# Editing a minibinder against phosphopentomutase

The target is phosphopentomutase from Streptococcus, or possibly one domain of it: MTDYILLLRGINVGGHHKVSMAILKSQLEEASFEAVSSYINSGNLLFSSDLLEKEIITRIKSIFENDYDFPIPFLLLNKADYQEEFSQLPDWWSKDHFRKNVLFFLPTTEKEMIDQFMNQLDLKTGEVLYRGQFALYWTIDKEENYAKSYYHSQLAKQKLYKEVSIRNGKTSLYLATT

The starting design is a 70-residue minibinder: MLSPEEEALLRQLVDNIIDAYGDEDIDEEDFDNSFMEGYYRYRQEYGLEDYVKAYDFAIEYYREVMRERQ

Predicted complex (target, then binder):
Amino acid sequence: MTDYILLLRGINVGGHHKVSMAILKSQLEEASFEAVSSYINSGNLLFSSDLLEKEIITRIKSIFENDYDFPIPFLLLNKADYQEEFSQLPDWWSKDHFRKNVLFFLPTTEKEMIDQFMNQLDLKTGEVLYRGQFALYWTIDKEENYAKSYYHSQLAKQKLYKEVSIRNGKTSLYLATT
Amino acid sequence: MLSPEEEALLRQLVDNIIDAYGDEDIDEEDFDNSFMEGYYRYRQEYGLEDYVKAYDFAIEYYREVMRERQ
Repeated sequence: MTDYILLLRGINVGGHHKVSMAILKSQLEEASFEAVSSYINSGNLLFSSDLLEKEIITRIKSIFENDYDFPIPFLLLNKADYQEEFSQLPDWWSKDHFRKNVLFFLPTTEKEMIDQFMNQLDLKTGEVLYRGQFALYWTIDKEENYAKSYYHSQLAKQKLYKEVSIRNGKTSLYLATT
Repeated sequence: MLSPEEEALLRQLVDNIIDAYGDEDIDEEDFDNSFMEGYYRYRQEYGLEDYVKAYDFAIEYYREVMRERQ
């Protein structure tokens, strides 16, 4: 029995692509996933399964293809693997910051795209970023530095932006500790 | 600066973000990420080019709405 984290991208945005967490939870339970729970409307689901990861992904794709009339990009994390990465984040991550965000890679995210993004980064005053295996971990120290940050002014213009699912520090911690 | 039409569009986007969370207890970090996603959709449709200016207006409106809810 393995614990998984399912993160969706681009749902419930600006009145579009509506996905009920209660309905999705039921759909996952009907697909035989165990101990299904959800956390907030941005599409964070936790469950357990004995299935091979490929089979889990196939069942989730089937739900999304059969029951929704719009695409739902998603990623699936082994919870223990994410917890290990989270536990090994640099010391600065745990400090008090104005904003913290985790940019989780979608399955379609190519290493070359991440490499190009990292090579072109122009981090500003108070802005720090760490590249993990599953995500980029970003912080900005102060509100006055946020307005000028690379994240705030440039991130959404980058190709990588559409290839990540973003969660704040509070949610990323919840996913690592539940 | 922002036209009255641009301000109206940004208020609608913020209202839609707040409504999408419903009764959930969201904070400014949740708002920031939702606004970034929604803004770039609106940018393509309505030609809003200055993200930082749009955000400055939107975050002040968001704060006003959330104060009224409490």

All structures here, and all judgments about whether an edit helps or hurts binding, are computed rather than measured.

## The site

The binder's second helix supplies most of the starting interface. An acidic stretch at its beginning, from Asp27 to Asp32, faces the target's Arg99 and Lys170. Farther along, binder Asn33 makes hydrogen bonds, while Met36 rests against target Tyr151, Ala156 and Tyr161. The first helix meets target loops at Gly14 and Asn41, and the third sets tyrosines against target Tyr146 and His152.

Each candidate is made from the running best and compared with it, beginning with the starting design.

## Tyr51→Phe

Would Tyr51→Phe make the binder better? Probably not; the prediction is far worse.

Binder Tyr51, in the third helix, lies against target His152, and phenylalanine keeps that contact without the hydroxyl. Elsewhere, binder Asp30 loses its salt bridge to target Lys170, while contacts appear with target Asn12, Lys100 and Asn168. The hydroxyl seems to matter, although these shifts do not explain so large a drop.

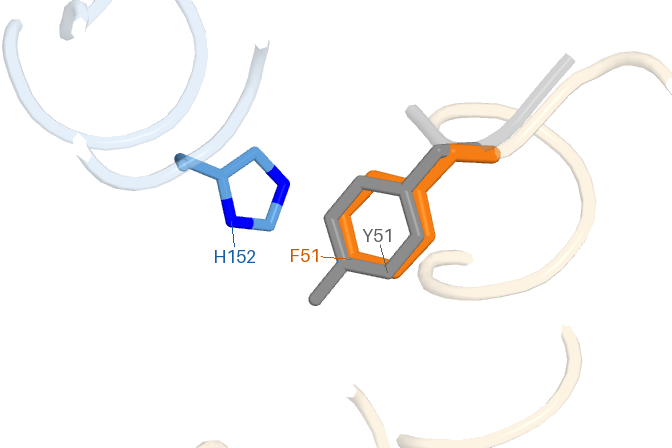
Tyr51→Phe beside target His152, with the old side chain in gray, the new one in orange and the target in blue. Here and below, any dashes link polar atoms that lie close in one sampled model; the description keeps to bonds found in a majority of the models.

## Asn33→His

Should we expect Asn33→His to leave binding intact, or change it? The prediction is a change for the worse.

From the second helix, binder Asn33 hydrogen-bonds to target Asn101 and Tyr151. Histidine gives up both to touch target Ile166 and bond to its backbone. The rigid ring may be a poorer match for the polar groups here.

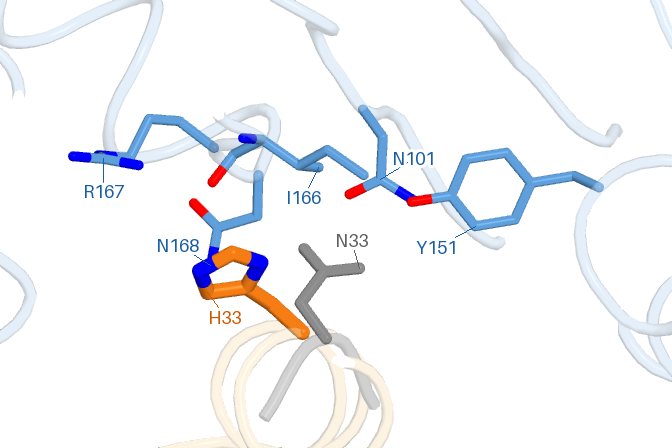
Asn33→His among target Asn101, Tyr151, Ile166, Arg167 and Asn168.

## Glu29→Lys

If Glu29→Lys were the only difference from the running best, would binding remain the same? Yes, it is predicted to stay about the same.

Binder Glu29, in the acidic stretch, leans on target Arg99 and Asn168. Lysine does too, despite bringing a positive charge near the arginine. Binder Asp27 and Asp30 lose their salt bridges to target Lys170, and binder Val52 gains contact with target His152. Packing may count for more than charge at position 29, but with no gain the edit is not kept.

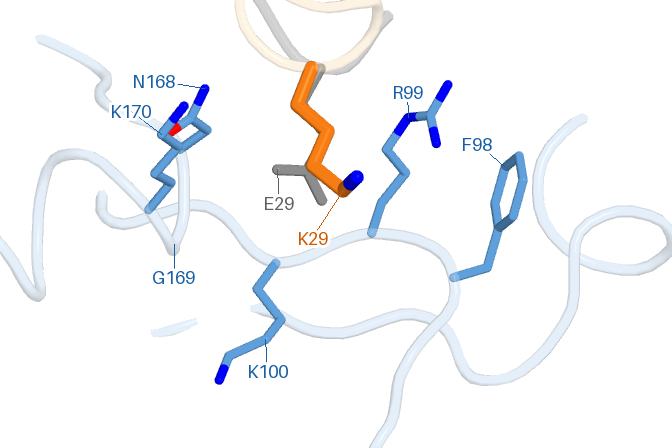
Glu29→Lys with nearby target residues, including Arg99, Asn168 and Lys170.

## Glu28→Tyr

Should the Glu28→Tyr candidate be considered a downgrade from the running best? Yes, it is a predicted downgrade.

Binder Glu28, early in the second helix, forms a salt bridge with target Arg99. Tyrosine only grazes that arginine, and the bridge from binder Asp30 to target Lys170 also disappears. A neutral ring apparently cannot replace the attraction between opposite charges.

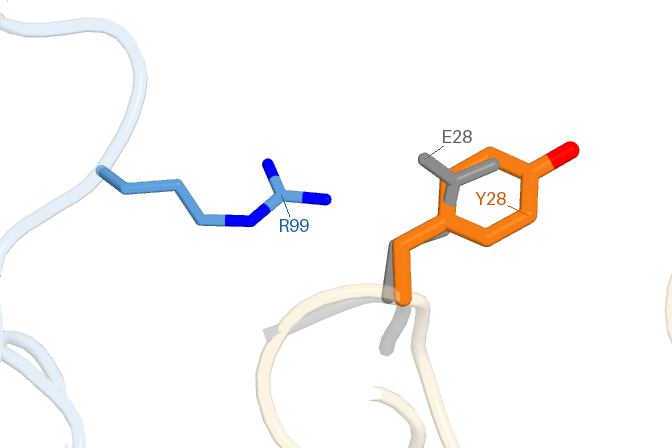
Glu28→Tyr beside target Arg99.

## Asp32→Phe

Would Asp32→Phe improve the binder? Probably not; it looks worse in the model.

Binder Asp32, a helical turn beyond Glu28, also pairs with target Arg99. Phenylalanine instead settles against target Tyr151 and His152. Binder Glu29 picks up a bridge to Arg99 and new hydrogen bonds form nearby, while binder Asp27 loses its bridge to target Lys170. The added contacts seem not to repay the loss of the original charge pairs.

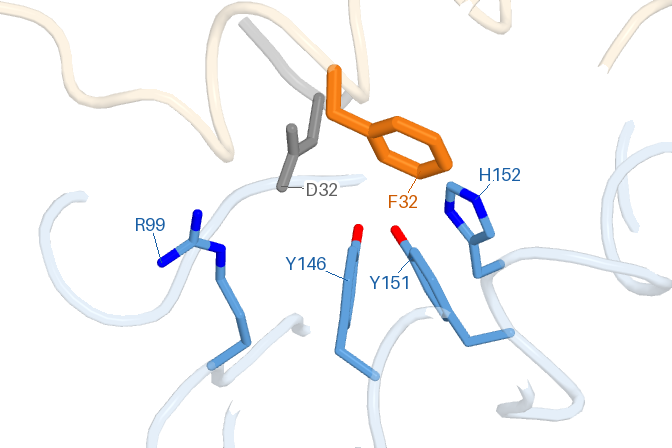
Asp32→Phe with target Arg99, Tyr146, Tyr151 and His152.

## Glu37→Arg

Is Glu37→Arg likely to preserve binding, or change it? The model says it changes for the worse.

Binder Glu37, midway along the second helix, forms a salt bridge with target Arg9, touches target Val13 and hydrogen-bonds through its own backbone to target Tyr161. Arginine retains only the Val13 contact. Reversing the charge near Arg9 is a plausible cause, and the extra bulk may contribute.

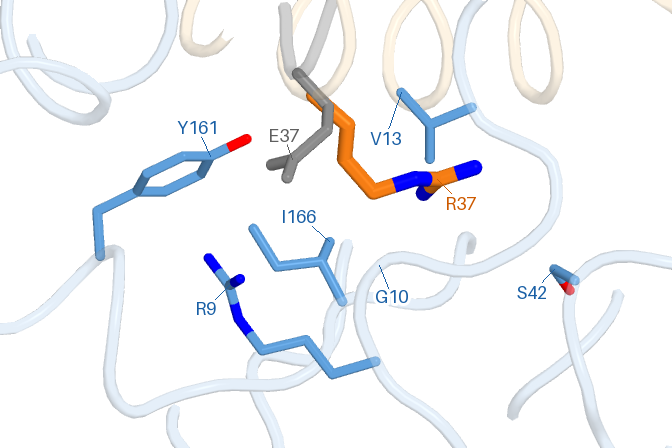
Glu37→Arg with surrounding target residues, including Arg9, Val13 and Tyr161.

## Glu29→Ile

With Glu29→Ile as the only difference, would binding stay the same? No, it is predicted to decrease.

Isoleucine keeps the glutamate's contacts with target Arg99 and Asn168, while binder Asp27 and Asp30 lose their bridges to target Lys170. Those bridges also vanish with lysine at no evident cost, so they cannot be the whole explanation. Perhaps this position prefers a long, flexible side chain with a polar tip to a branched, oily one.

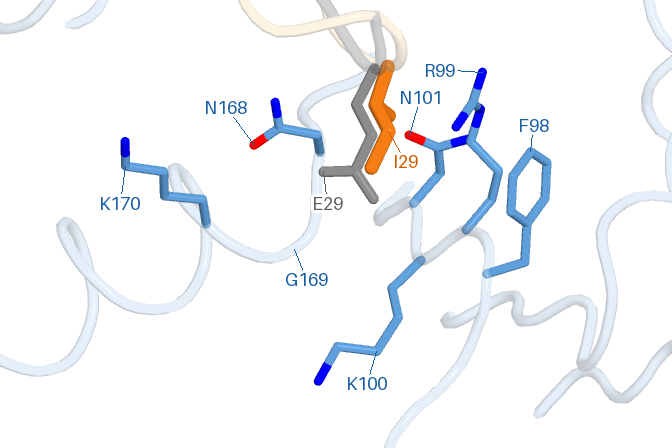
Glu29→Ile with nearby target residues, including Arg99, Asn168 and Lys170.

## Tyr40→Met + Arg41→Asn + Tyr55→Leu

Does Tyr40→Met + Arg41→Asn + Tyr55→Leu count as a downgrade? Yes, the predicted loss is large.

In the running best, binder Tyr40 touches target Ala156, its second-helix neighbor Arg41 has no steady partner, and binder Tyr55 lies against target Tyr146 and His152. The candidate cannot be placed reliably on the target, so its contacts are unknown. Removing two aromatic rings may undermine the interface, but this result cannot single out an edit.

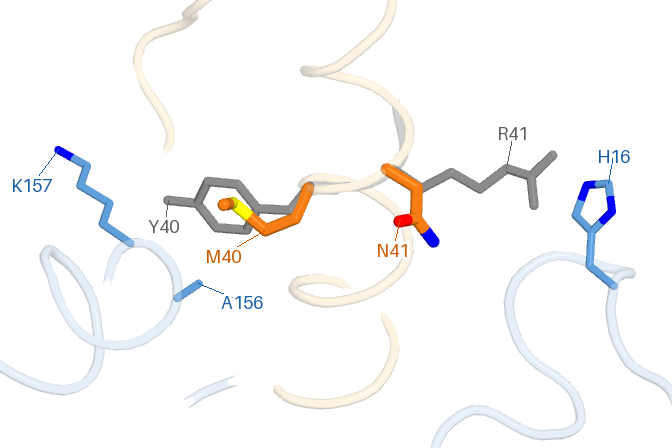
Arg41→Asn and Tyr40→Met, with the candidate laid onto the earlier design's pose, near target His16, Ala156 and Lys157.

## Tyr55→Leu

Would Tyr55→Leu alone make a better binder? Probably not; the computed result is worse.

The third-helix tyrosine rests against the rings of target Tyr146 and His152, whereas leucine finds no lasting contact. Binder Glu28 also loses its bridge to target Arg99, and binder Met36 leaves target Tyr161, although contacts form at target Asn12 and Gly14. Leucine probably lacks the reach and flat face this patch needs. That may account for part of the previous candidate's larger drop.

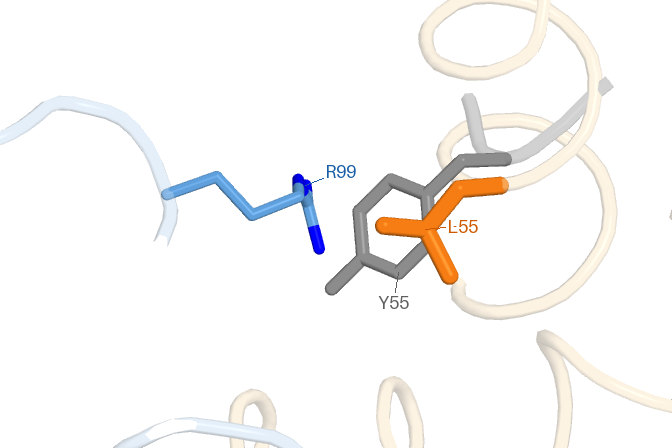
Tyr55→Leu, with the old binder laid onto the new pose and target Arg99 drawn.

## Tyr21→Lys + Arg41→Lys + Tyr55→Arg

Should we expect Tyr21→Lys + Arg41→Lys + Tyr55→Arg to leave binding intact, or change it? Change it, and the prediction is far worse.

Binder Tyr21, in the first helix, touches target Asn41. It and binder Tyr55, the partner of target Tyr146 and His152, become flexible, positively charged residues, while the unengaged position 41 keeps its charge. No dependable bound arrangement emerges. Lost ring packing is a reasonable suspect, though the edits' effects cannot be separated.

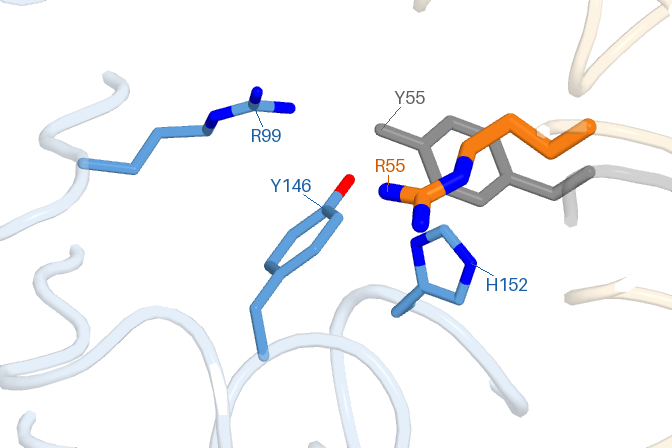
Tyr55→Arg with target Arg99, Tyr146 and His152.

## Tyr51→His

If only Tyr51→His were changed, would binding hold steady? No, the model expects it to fall.

Histidine preserves the contact with target His152 and adds one with Ser153. However, binder Asn16 loses its hydrogen bond to the target's Gly14 backbone, binder Asp30 loses its bridge to target Lys170, and binder Arg43 approaches the like-charged target Lys157. With phenylalanine also falling short, a ring alone seems insufficient at position 51.

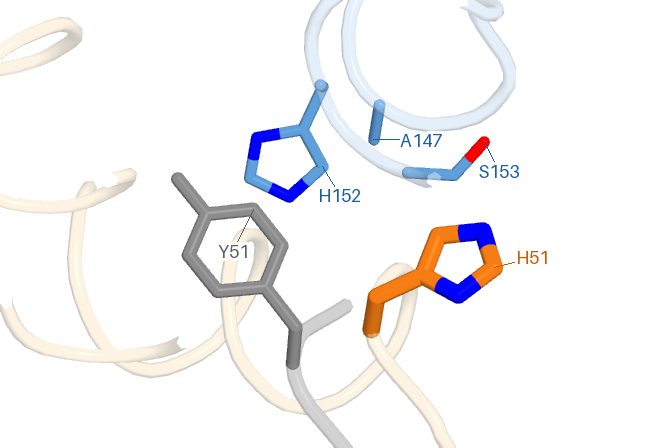
Tyr51→His with target Ala147, His152 and Ser153.

## Arg41→Tyr

Is the Arg41→Tyr candidate a step down from the running best? No, it is a predicted upgrade.

Binder Arg41 has no stable contact with the target. Tyrosine reaches from the second helix to lie against Val13 and His16 in a target loop, and hydrogen-bonds to His16. Binder Tyr42 gains a bond to the target's Gly14 backbone, and binder Asn33 swaps target Tyr151 for Asn168. A ring with a polar tip appears to suit this partly oily, partly polar loop. The candidate becomes the running best.

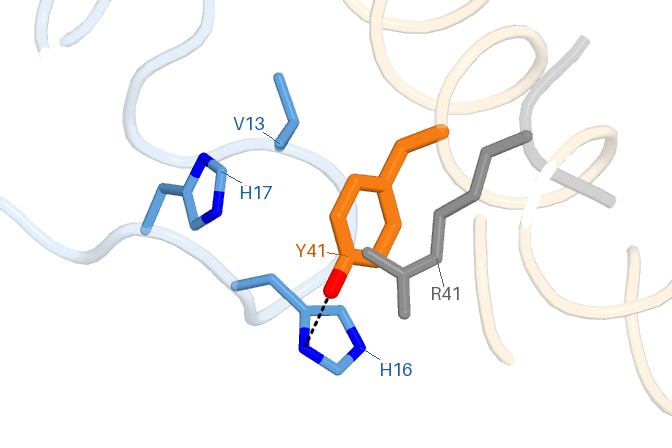
Arg41→Tyr with target Val13, His16 and His17.

## Glu28→Tyr alongside Tyr41

Would Glu28→Tyr make the binder better now that it carries Tyr41? Probably not; the prediction is again worse.

Glutamate's salt bridge to target Arg99 gives way to a glancing contact, and binder Asp30 again loses target Lys170. Binder Asn33 also shifts from target Asn168 back to Tyr151. Seeing the penalty in both backgrounds strengthens the case for a negative charge at position 28.

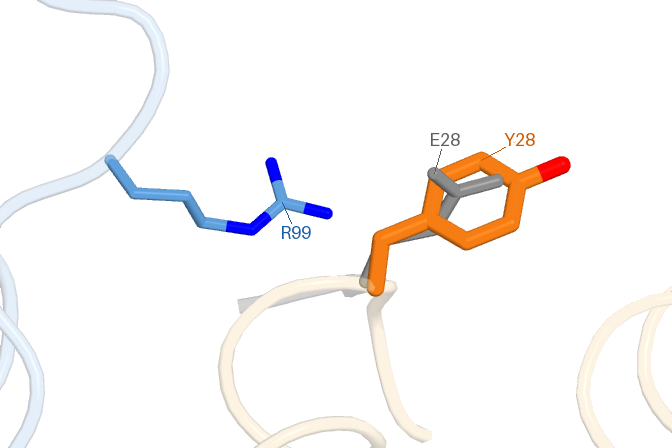
Glu28→Tyr next to target Arg99.

## Ala20→Asp

Should Ala20→Asp leave binding as it is, or change it? It is predicted to change it for the better.

Binder Ala20, in the first helix, hydrogen-bonds through its backbone to target Asn41. Aspartate keeps that bond, touches target Asn12 and adds hydrogen bonds to the backbone of target Gly14 and Gly15. Glycine-rich loops often cradle negative groups with their backbone NH groups, which probably explains the gain. Asp20 joins Tyr41 in the running best.

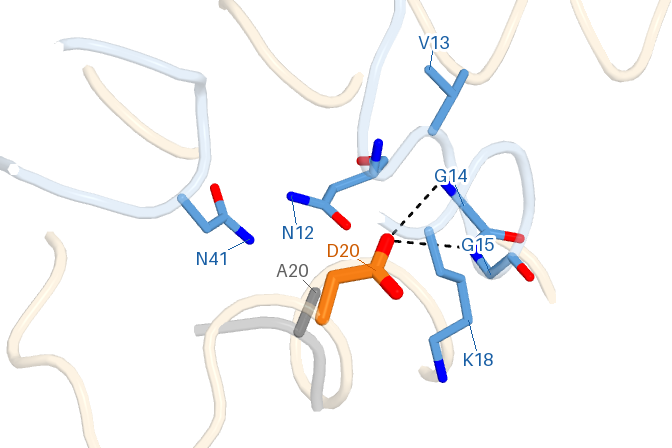
Ala20→Asp with nearby target residues, including Asn12, Gly14, Gly15 and Asn41.

## Tyr21→Phe + Asn33→Glu + Glu37→Asn

If Tyr21→Phe + Asn33→Glu + Glu37→Asn were the only differences, would binding remain the same? No, it is predicted to increase.

Binder Phe21 lies against target Ile40 and Asn41, just as the tyrosine does. Position 33 trades asparagine's bonds to target Asn101 and Asn168 for a wider network: glutamate bonds to target Ser42 and to both the side chain and backbone of Asn168, while resting along Ile166 and Arg167. Binder Glu37, which by now bonds to the target's Gly10 backbone, becomes an asparagine that touches target Ile166 and bonds to its backbone.

The second helix seems to fit the target strand from Ile166 to Asn168 more closely, but no single edit can claim the gain. All three are carried forward.

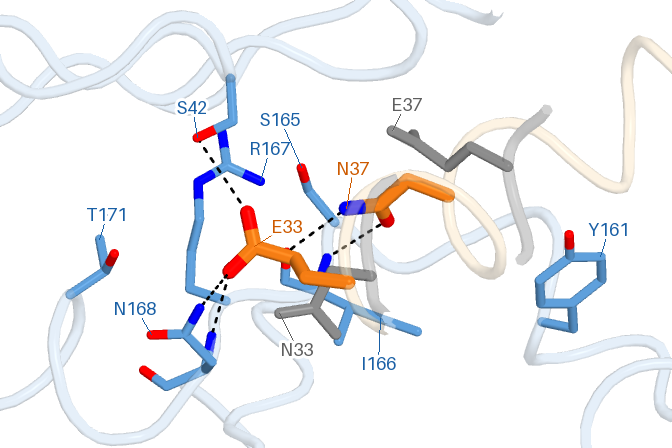
Asn33→Glu and Glu37→Asn with target residues including Ser42, Ile166, Arg167 and Asn168.

## Glu33→Leu

Should Glu33→Leu be considered a downgrade from the running best? Yes, according to the prediction.

Leucine still lies along target Ile166, Arg167 and Asn168, but its side chain cannot make glutamate's hydrogen bonds to Ser42 and Asn168. Binder Glu29 also loses contact with target Gly169 and Lys170. Because the local packing survives, the polar bonds are probably what make Glu33 useful. The glutamate stays.

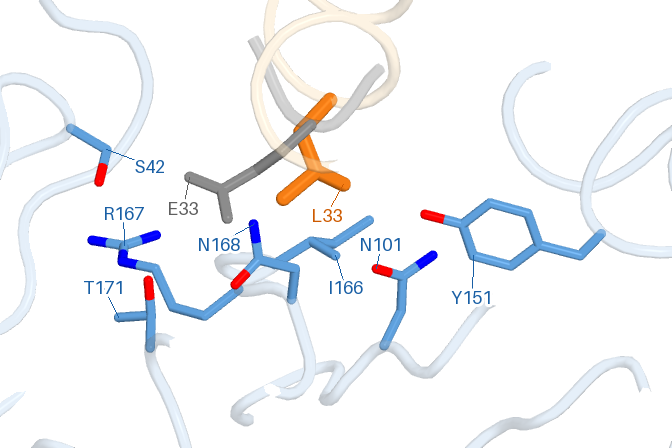
Glu33→Leu with target residues including Ser42, Ile166, Arg167 and Asn168.

## What this target wants from a binder

The best design overall is: MLSPEEEALLRQLVDNIIDDFGDEDIDEEDFDESFMNGYYYYRQEYGLEDYVKAYDFAIEYYREVMRERQ

It carries Ala20→Asp + Tyr21→Phe + Asn33→Glu + Glu37→Asn + Arg41→Tyr. It is predicted to be far better than the start, and its interface is modelled with confidence.

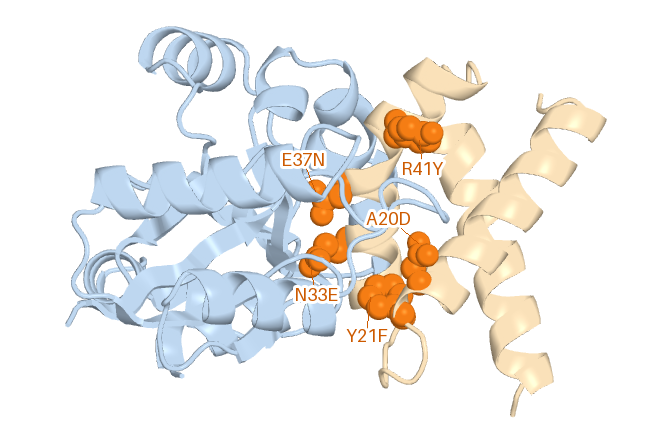
The whole final complex, with the target in pale blue, the binder in pale orange and side chains that differ from the start as orange spheres.

The predictions favor acidic side chains at binder positions 28 and 32, facing target Arg99. Position 29 accepts glutamate or lysine, but fares worse with isoleucine. At the target loop from Asn12 to His16, they favor an aspartate at binder position 20 to accept backbone hydrogen bonds and a tyrosine at 41 to combine packing with a polar bond.

Along the target strand from Ile166 to Asn168, the favored binder has hydrogen-bonding side chains at 33 and 37. Glu33 outperforms leucine directly, whereas Asn37 and Phe21 are supported only as part of a combination. Against target His152 and its neighbors, tyrosine is preferred at both binder positions 51 and 55.

The predictions argue against replacing those tyrosines, putting histidine at 33 or arginine at 37, and trading the salt bridges to target Arg99 for aromatic bulk.